# Shaping a nanobody against ribosomal protein eL31

The target, archaeal large ribosomal subunit protein eL31: MEKTTAKKEKKETKVKYTIPLRAAFGAKRNKRANKAVNIVNEFLLRHTKATEIKLDASLNETLWKRGIQKPPRRVTVEVVRDGDKVTASLA

The starting nanobody: QVQLQESGGGLVQPGGSLTLSCAASGYTDNLQNTGWFRQAPGKENEGVAAINTNSGFTTYADSVKGRFTISRDNAKDTVYLRMNSLKPEDTAIYYCASQVLNRKRGRYDQYWGQGTQVTVSS

The predicted pose of the binder on its target:
């Protein structure tokens, strides 16, 4: 019902996604953080249909956190649309 | 294309200090994170520290917290790892790696340096 209004031009409306990152652990340990970042980026491209995804610095850093080889199993992000672009930050 | 060159490795006594450098060259406009990884003989590669080149945010492996400090010099496109209170267990080849946003592909690519040896021995 009200979930469709989240995509409107409301300044403070933040759509949240919880993105599973399990596939990153299939990568070699030294590549897992980068894989996790790409999983988030690809997920948001599919689900927002934006042409460009900007991952906020805090989100990108979180995915590289904890020894760089151990991304979280999932991440919850908040997205804000700006035209054809989406900015995602840590929820 | 980004090229990374590590330097600063060497032989040091336990308790000593070294500073490693990771100089980036090539197309560096889209660097996001730069990190240090290490691999000792017979052991798996271990992430050591990382820094976001834009925000300066840092993260460390538990095994090095309080002893190692990562920093950057924006003017030189260089990231440093200052290693204090070195232990024999820190002996490894240290590699830097950078994450770069490829805007045409909409993906983040990862580039690696060649490695620098750090040996901590009596």
């Amino acid at each position: 019902m009200e979930k469709t209004t989240a995509k409107k031009e409301k300044k403070e409306t933040k759509v949240k996604y919880t993105i599973p990152l399990r596939a990153a652990f299939g990568a070699k340990r030294n590549k897992r953080a980068n894989k996790a970042v790409n999983i988030v980026n690809e997920f948001l491209l599919r689900h927002t249909k934006a042409t460009e995804i900007k991952l906020d610095a805090s989100l990108n850093e979180t995915l590289w956190k904890r020894g760089i080889q151990k991304p979280p199993r999932r991440v919850t992000v908040e997205v804000v649309r700006d035209g054809d672009k989406v900015t995602a930050s840590l929820a | 294309q980004v090229q990374l060159q590590e330097s600063g490795g060497g032989l040091v006594q336990p308790g000593g200090s070294l500073t490693l450098s990771c100089a980036a060259s090539g197309y560096t406009d889209n660097l996001q994170n730069t990190g240090w990884f290490r691999q000792a003989p017979g052991k798996e590669n271990e992430g050591v520290a990382a820094i976001n080149t834009n925000s300066g945010f840092t993260t460390y492996a538990d095994s090095v917290k309080g002893r190692f400090t990562i920093s950057r010099d924006n003017a030189k496109d260089t990231v440093y790892l200052r290693m204090n209170s070195l232990k024999p267990e820190d002996t490894a080849i240290y590699y830097c790696a950078s994450q770069v946003l490829n805007r045409k592909r909409g993906r983040y690519d990862q580039y690696w340096g060649q490695g620098t040896q750090v040996t901590v021995s009596s």

The site spanned target helices bearing Asn34 to Leu45 and Asn60 to Lys65, strand residues including Glu52, and loop residues including Ile68 and Gln69. Numbering is sequential along each chain, with no antibody scheme. All structures and binding outcomes here were computed, not measured.

## 1. G35R + F57Y

The G35R + F57Y change seemed to hurt predicted binding. Binder Gly35 in CDR1 had made no steady contact, while Phe57 in CDR2 had rested against target Glu61. No reliable pose emerged, leaving the cause unresolved.

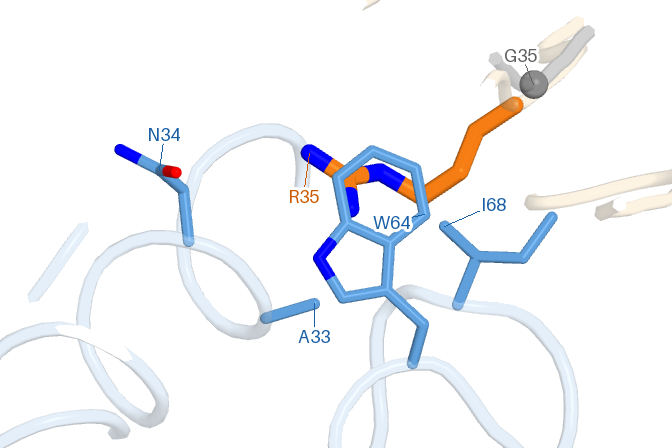
G35R laid onto the earlier design's pose near target Asn34, Trp64 and Ile68, with the old residue gray, the new orange and the target blue. Here and below, any dashes link polar atoms that lie close in one sampled model; only those that persist from model to model count as bonds in the text.

## 2. R103H + D109N

In silico, R103H + D109N lowered affinity. In CDR3, Arg103 had formed a salt bridge with target Glu52, and Asp109 had grazed target Asn34. Mostly neutral histidine would be a poorer partner for glutamate, but the uncertain pose left that unconfirmed.

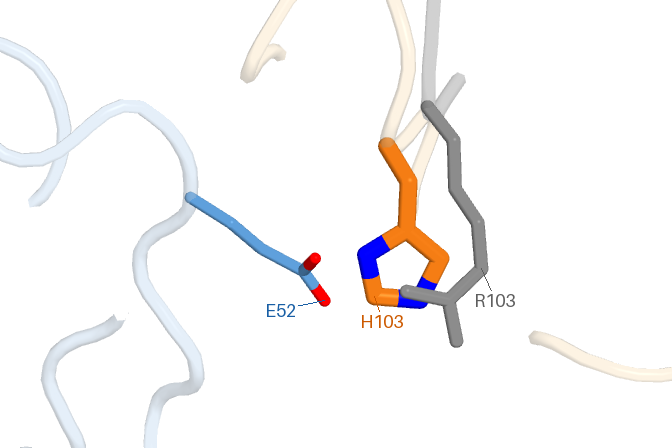
R103H beside target Glu52.

## 3. N52F + G106L

The predicted affinity of N52F + G106L came out far ahead of the starting design. In CDR2, Asn52 had touched target Glu61; phenylalanine also reached Asn60 and Trp64. In CDR3, Leu106 kept glycine's backbone hydrogen bond to target Asn41 and added packing against Leu45. Either may have helped by burying nonpolar surface, and both were carried forward.

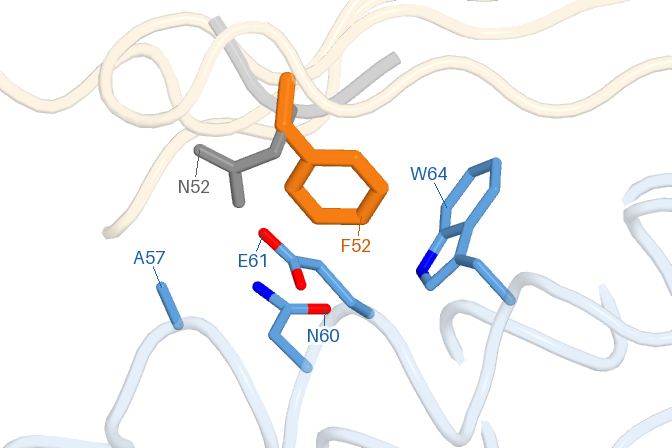
N52F among target Asn60, Glu61 and Trp64.

## 4. A50L + N54R

The A50L + N54R change appeared to help modelled binding, and both replacements were kept. In CDR2, Ala50 had touched target Trp64, whereas leucine also reached Ile68, plausibly filling out a hydrophobic patch. Binder position 54 made no steady contact before or after.

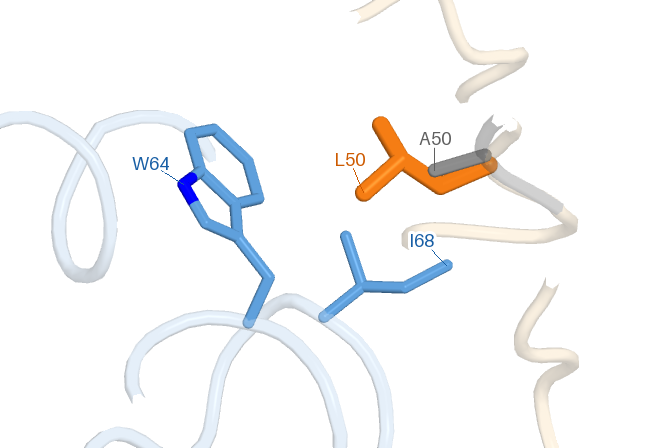
A50L beside target Trp64 and Ile68.

## 5. F57G + L101Y

In silico, F57G + L101Y raised affinity, giving a new best design so far. Glycine gave up Phe57's packing against target Glu61 and Lys65. In CDR3, Leu101 had lacked a steady partner, but tyrosine packed against target Glu52 and hydrogen-bonded to it. That gain, with new framework contacts to target Gln69, may have outweighed the loss.

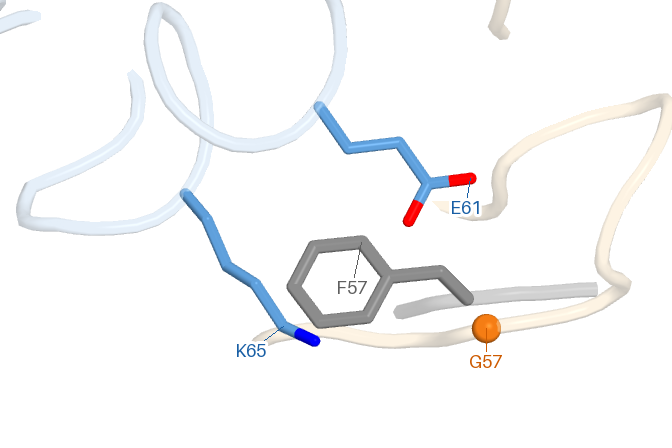
F57G near target Glu61 and Lys65.

## 6. S55R + T58V

Against the best design so far, the predicted affinity of S55R + T58V fell far behind. In CDR2, arginine traded Ser55's hydrogen bond to target Glu61 for packing against Ala57, and valine lost Thr58's faint touch on target Lys65. Despite its opposite charge, arginine formed no salt bridge with Glu61, perhaps being too long.

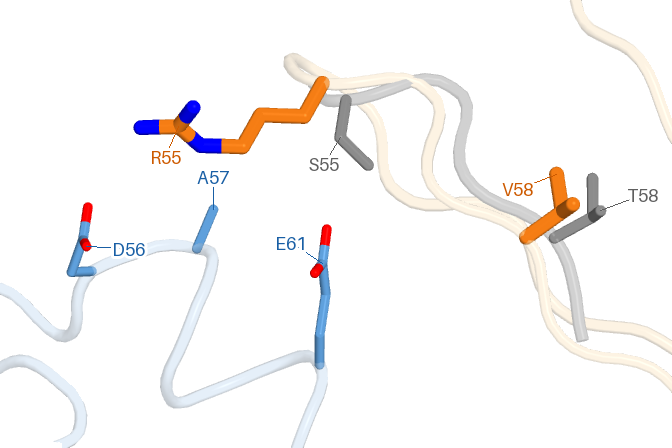
S55R + T58V near target Asp56, Ala57 and Glu61.

## 7. L50F + Q99R

The L50F + Q99R change seemed to hurt predicted binding badly. Binder Phe50 kept leucine's contact with target Ile68 but lost Trp64. In CDR3, Gln99 had hydrogen-bonded to target Asn34, Asn60 and Trp64; arginine merely lay against Asn34 and Trp64. A compact amide, able to donate and accept hydrogen bonds, probably fitted better.

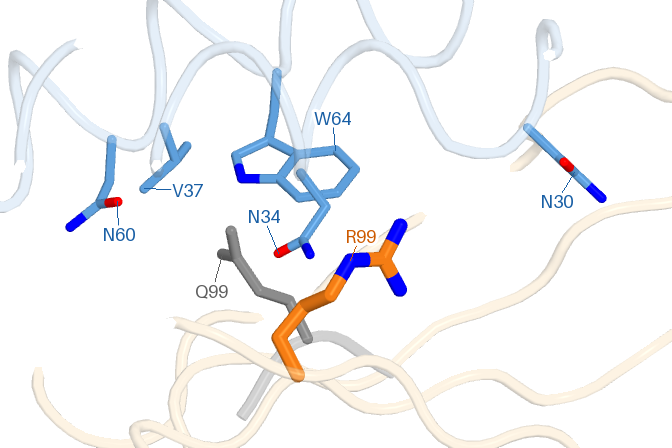
Q99R among target Asn34, Asn60 and Trp64.

## 8. T59V + D109W

In silico, T59V + D109W lowered affinity sharply. Thr59 in CDR2 had hydrogen-bonded to the backbone of target Lys65 and packed against Lys65 and Ile68. Valine lacks that hydroxyl, and tryptophan added bulk where binder Asp109 had only brushed the target. Without a dependable pose, neither explanation could be checked.

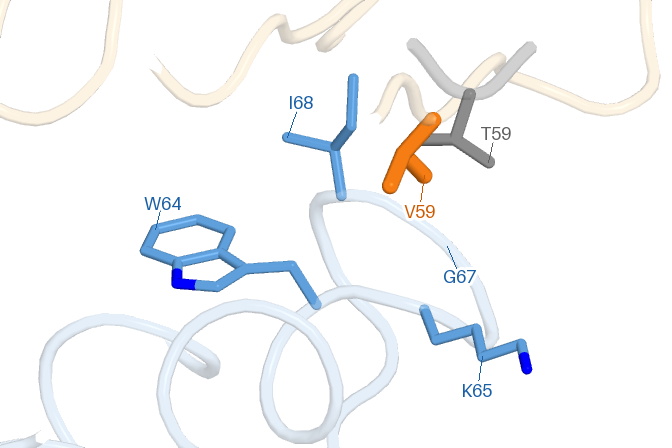
T59V near target Trp64, Lys65 and Ile68.

## 9. T58F + R103H

The modelled affinity of T58F + R103H trailed the best design so far. Binder Phe58 lost threonine's marginal contact with target Lys65, and His103 reduced the salt bridge with target Glu52 to a hydrogen bond. Both variants carrying R103H had declined, suggesting that the charge mattered.

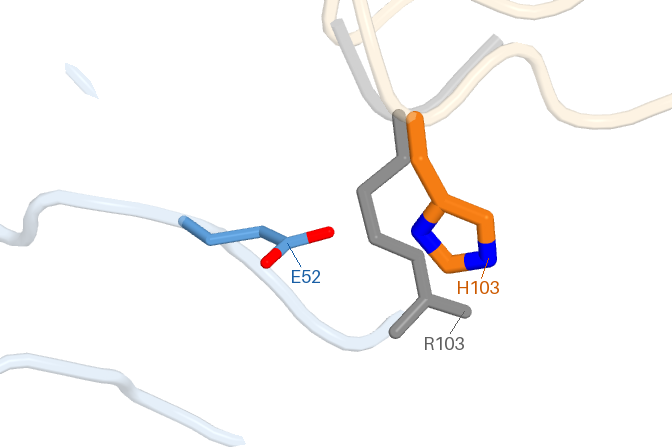
R103H next to target Glu52.

## 10. Y101S + L106G

The Y101S + L106G change appeared to weaken predicted binding greatly. Binder Ser101 lost tyrosine's hold on target Glu52. Gly106 kept the backbone bond to target Asn41 but shed leucine's packing against Leu45 and Glu52. Such small residues presumably left this surface uncovered.

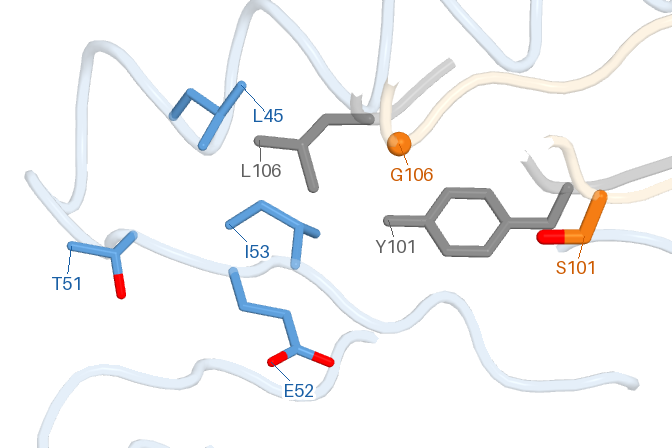
Y101S + L106G near target Leu45 and Glu52.

## 11. S55D + R107Q

In silico, S55D + R107Q cut affinity steeply. Aspartate replaced binder Ser55's hydrogen bond with a negative charge close to target Glu61. In CDR3, Arg107 had packed against target Asn38 and formed a salt bridge with Glu42; glutamine only skimmed Asn38. Both replacements looked ill-suited to these acidic neighbours.

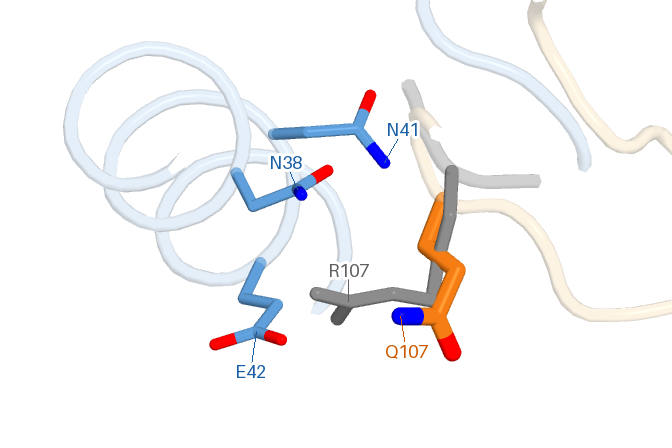
R107Q near target Asn38, Asn41 and Glu42.

## 12. L106Y + R107K

The predicted affinity of L106Y + R107K came out far behind the best design so far. Binder Tyr106 retained contacts with target Asn41 and Glu52 but lost Leu45. Lys107 preserved the salt bridge to target Glu42 without arginine's packing against Asn38. Keeping the charge was not enough in this pair, suggesting that shape also counted.

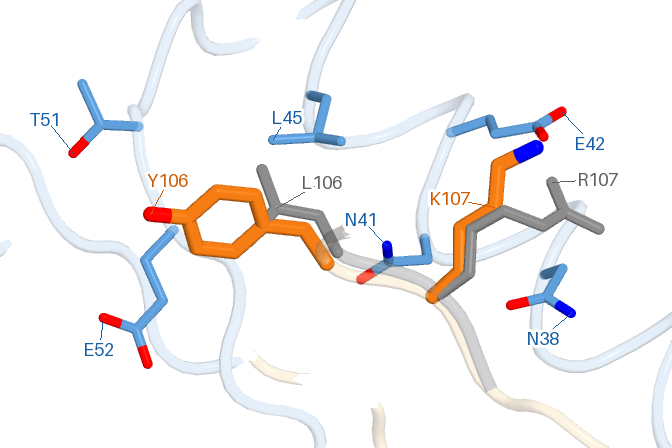
L106Y + R107K near target Asn38, Glu42, Leu45 and Glu52.

## 13. Q32Y + Y108N

The Q32Y + Y108N change seemed to do modelled binding considerable harm. Position 32 in CDR1 barely reached the target with either residue. In CDR3, Tyr108 had lain against target Val37, Asn38, Asn41 and Leu55; asparagine kept the backbone bonds to Asn34 and Asn38 but packed only against Val37. The ring's broad coverage was probably missed.

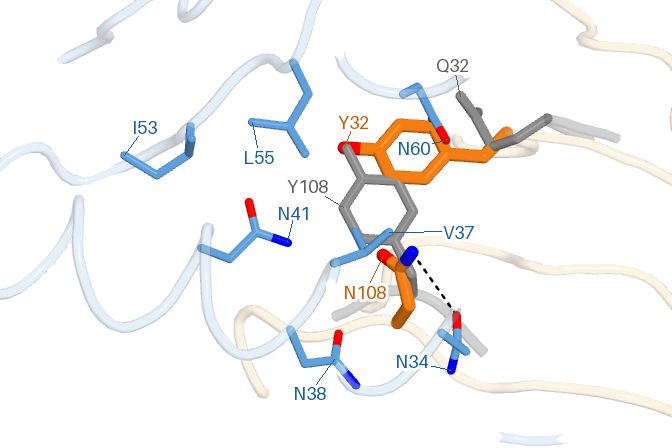
Q32Y + Y108N near target Val37, Asn41, Leu55 and Asn60.

## 14. L50Y + R107H

In silico, L50Y + R107H lowered affinity greatly. Binder Tyr50 touched target Trp64 but lost Ile68, so neither aromatic tried here spanned both as leucine had. His107 kept the packing on target Asn38 and added a hydrogen bond there, which apparently could not make up for the lost Glu42 salt bridge.

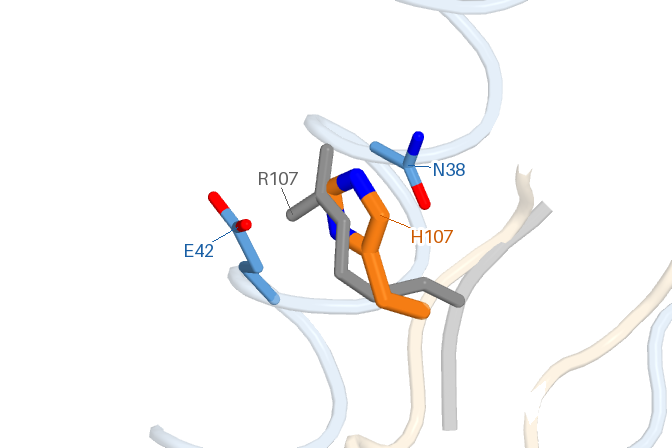
R107H beside target Asn38 and Glu42.

## 15. Y108F + D109E

Set against the best design so far, Y108F + D109E came out behind in predicted affinity. Binder Phe108 kept tyrosine's contacts, and Glu109, like aspartate, only grazed target Asn34. These local contacts did not explain the decline, although binder Tyr101 let go of target Glu52.

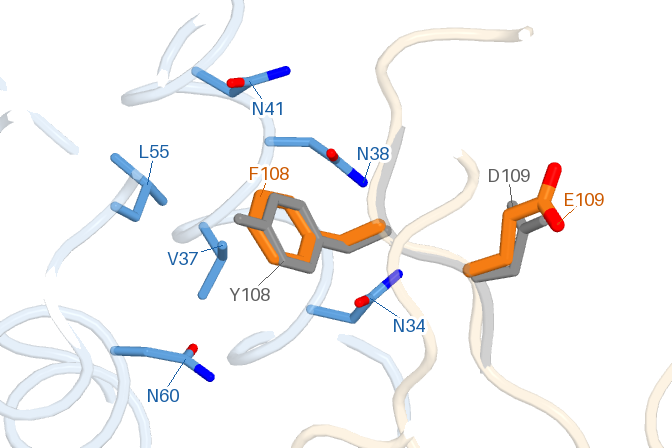
Y108F + D109E near target Asn34, Val37, Asn38 and Leu55.

## 16. S55A + L106F

The S55A + L106F change seemed to damage predicted binding severely. Binder Ala55 had no hydroxyl to bond with target Glu61. Phe106 lost leucine's packing on target Leu45 and Glu52 and the backbone bond to Asn41. The pose shifted, perhaps because the rigid ring fitted poorly.

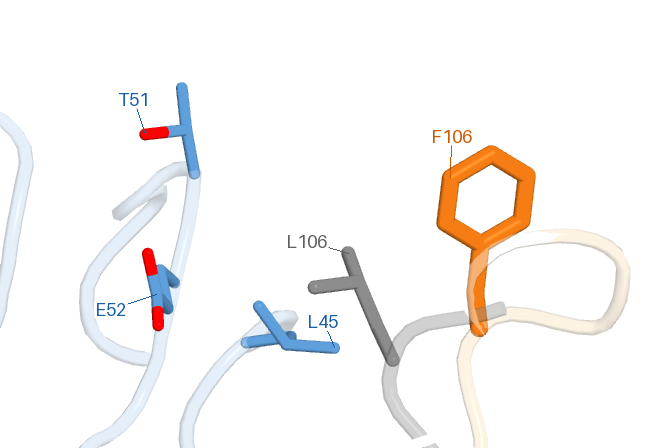
L106F near target Leu45, Thr51 and Glu52.

## 17. N33S + R107N

In silico, N33S + R107N reduced affinity heavily. In CDR1, serine lost Asn33's packing against target Trp64. Binder Asn107 only brushed target Asn38 and Asn41, without arginine's salt bridge to Glu42. Both side chains were probably too short, and Asn107 also lacked the charge.

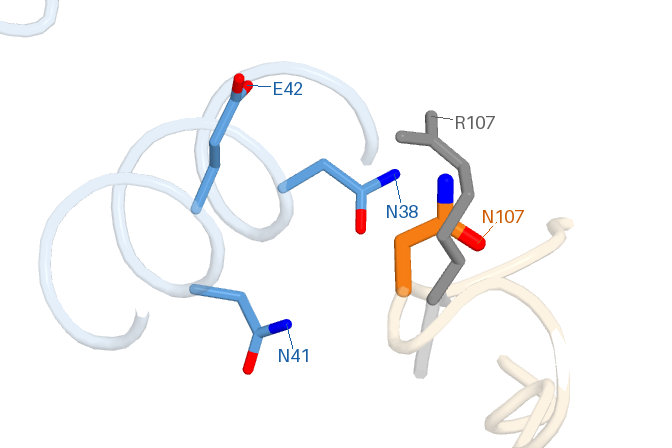
R107N near target Asn38, Asn41 and Glu42.

## 18. Y101S + Y108F

The computed affinity of Y101S + Y108F finished far behind the best design so far. Binder Ser101 again failed to hold target Glu52, and Leu106 lost that contact too. Phe108 kept most of tyrosine's contacts, except target Asn41. The drop exceeded that of Y108F + D109E, consistent with Tyr101 being valuable.

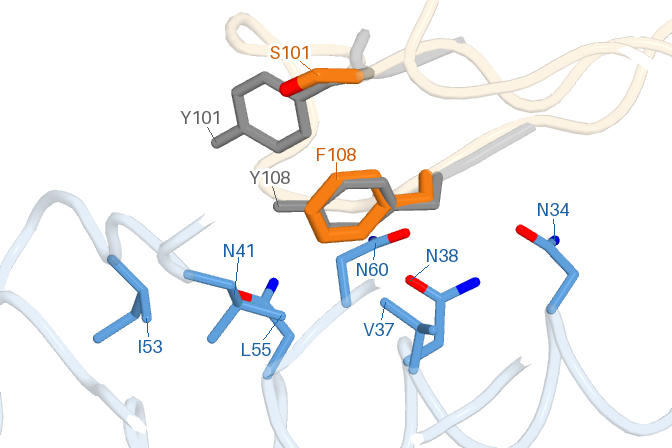
Y101S + Y108F near target Val37, Asn41, Ile53 and Leu55.

## The final design

The best design overall was variant 5, carrying A50L + N52F + N54R + F57G + L101Y + G106L. Its modelled interface was confident, and its predicted binding far better than at the start.

Its sequence: QVQLQESGGGLVQPGGSLTLSCAASGYTDNLQNTGWFRQAPGKENEGVALIFTRSGGTTYADSVKGRFTISRDNAKDTVYLRMNSLKPEDTAIYYCASQVYNRKRLRYDQYWGQGTQVTVSS

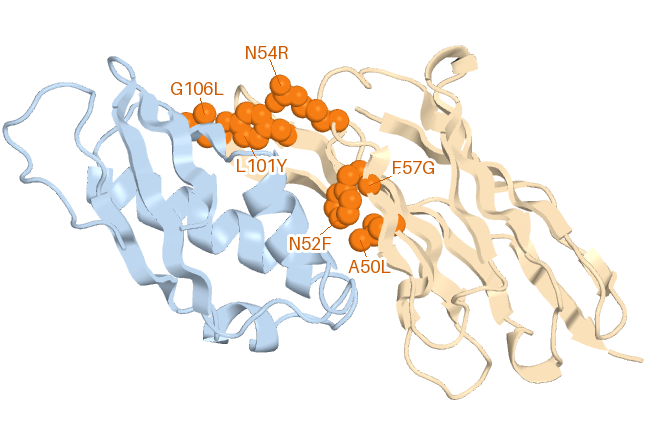
The whole final complex, with the target pale blue, the binder pale orange and side chains that differ from the start as orange spheres.

## What this target wants

Replacements always came in pairs, so preferences at single positions are inferences. The predictions favored fitted hydrophobic side chains: binder Leu50 across target Trp64 and Ile68, Phe52 against Trp64, and Leu106 against Leu45. They also favored binder Tyr108 covering target Val37, Asn38, Asn41 and Leu55.

At the target's acidic residues, they favored binder Arg107 for Glu42, Arg103 and Tyr101 for Glu52, and the small hydroxyl of Ser55 for Glu61. Binder Gln99 supplied hydrogen bonds around target Trp64, and Thr59 to the backbone of Lys65.

The predictions argued against aromatic rings at binder positions 50 and 106, shrinking positions 101, 106 or 108, giving up arginine at 103 or 107, and placing either charge at 55.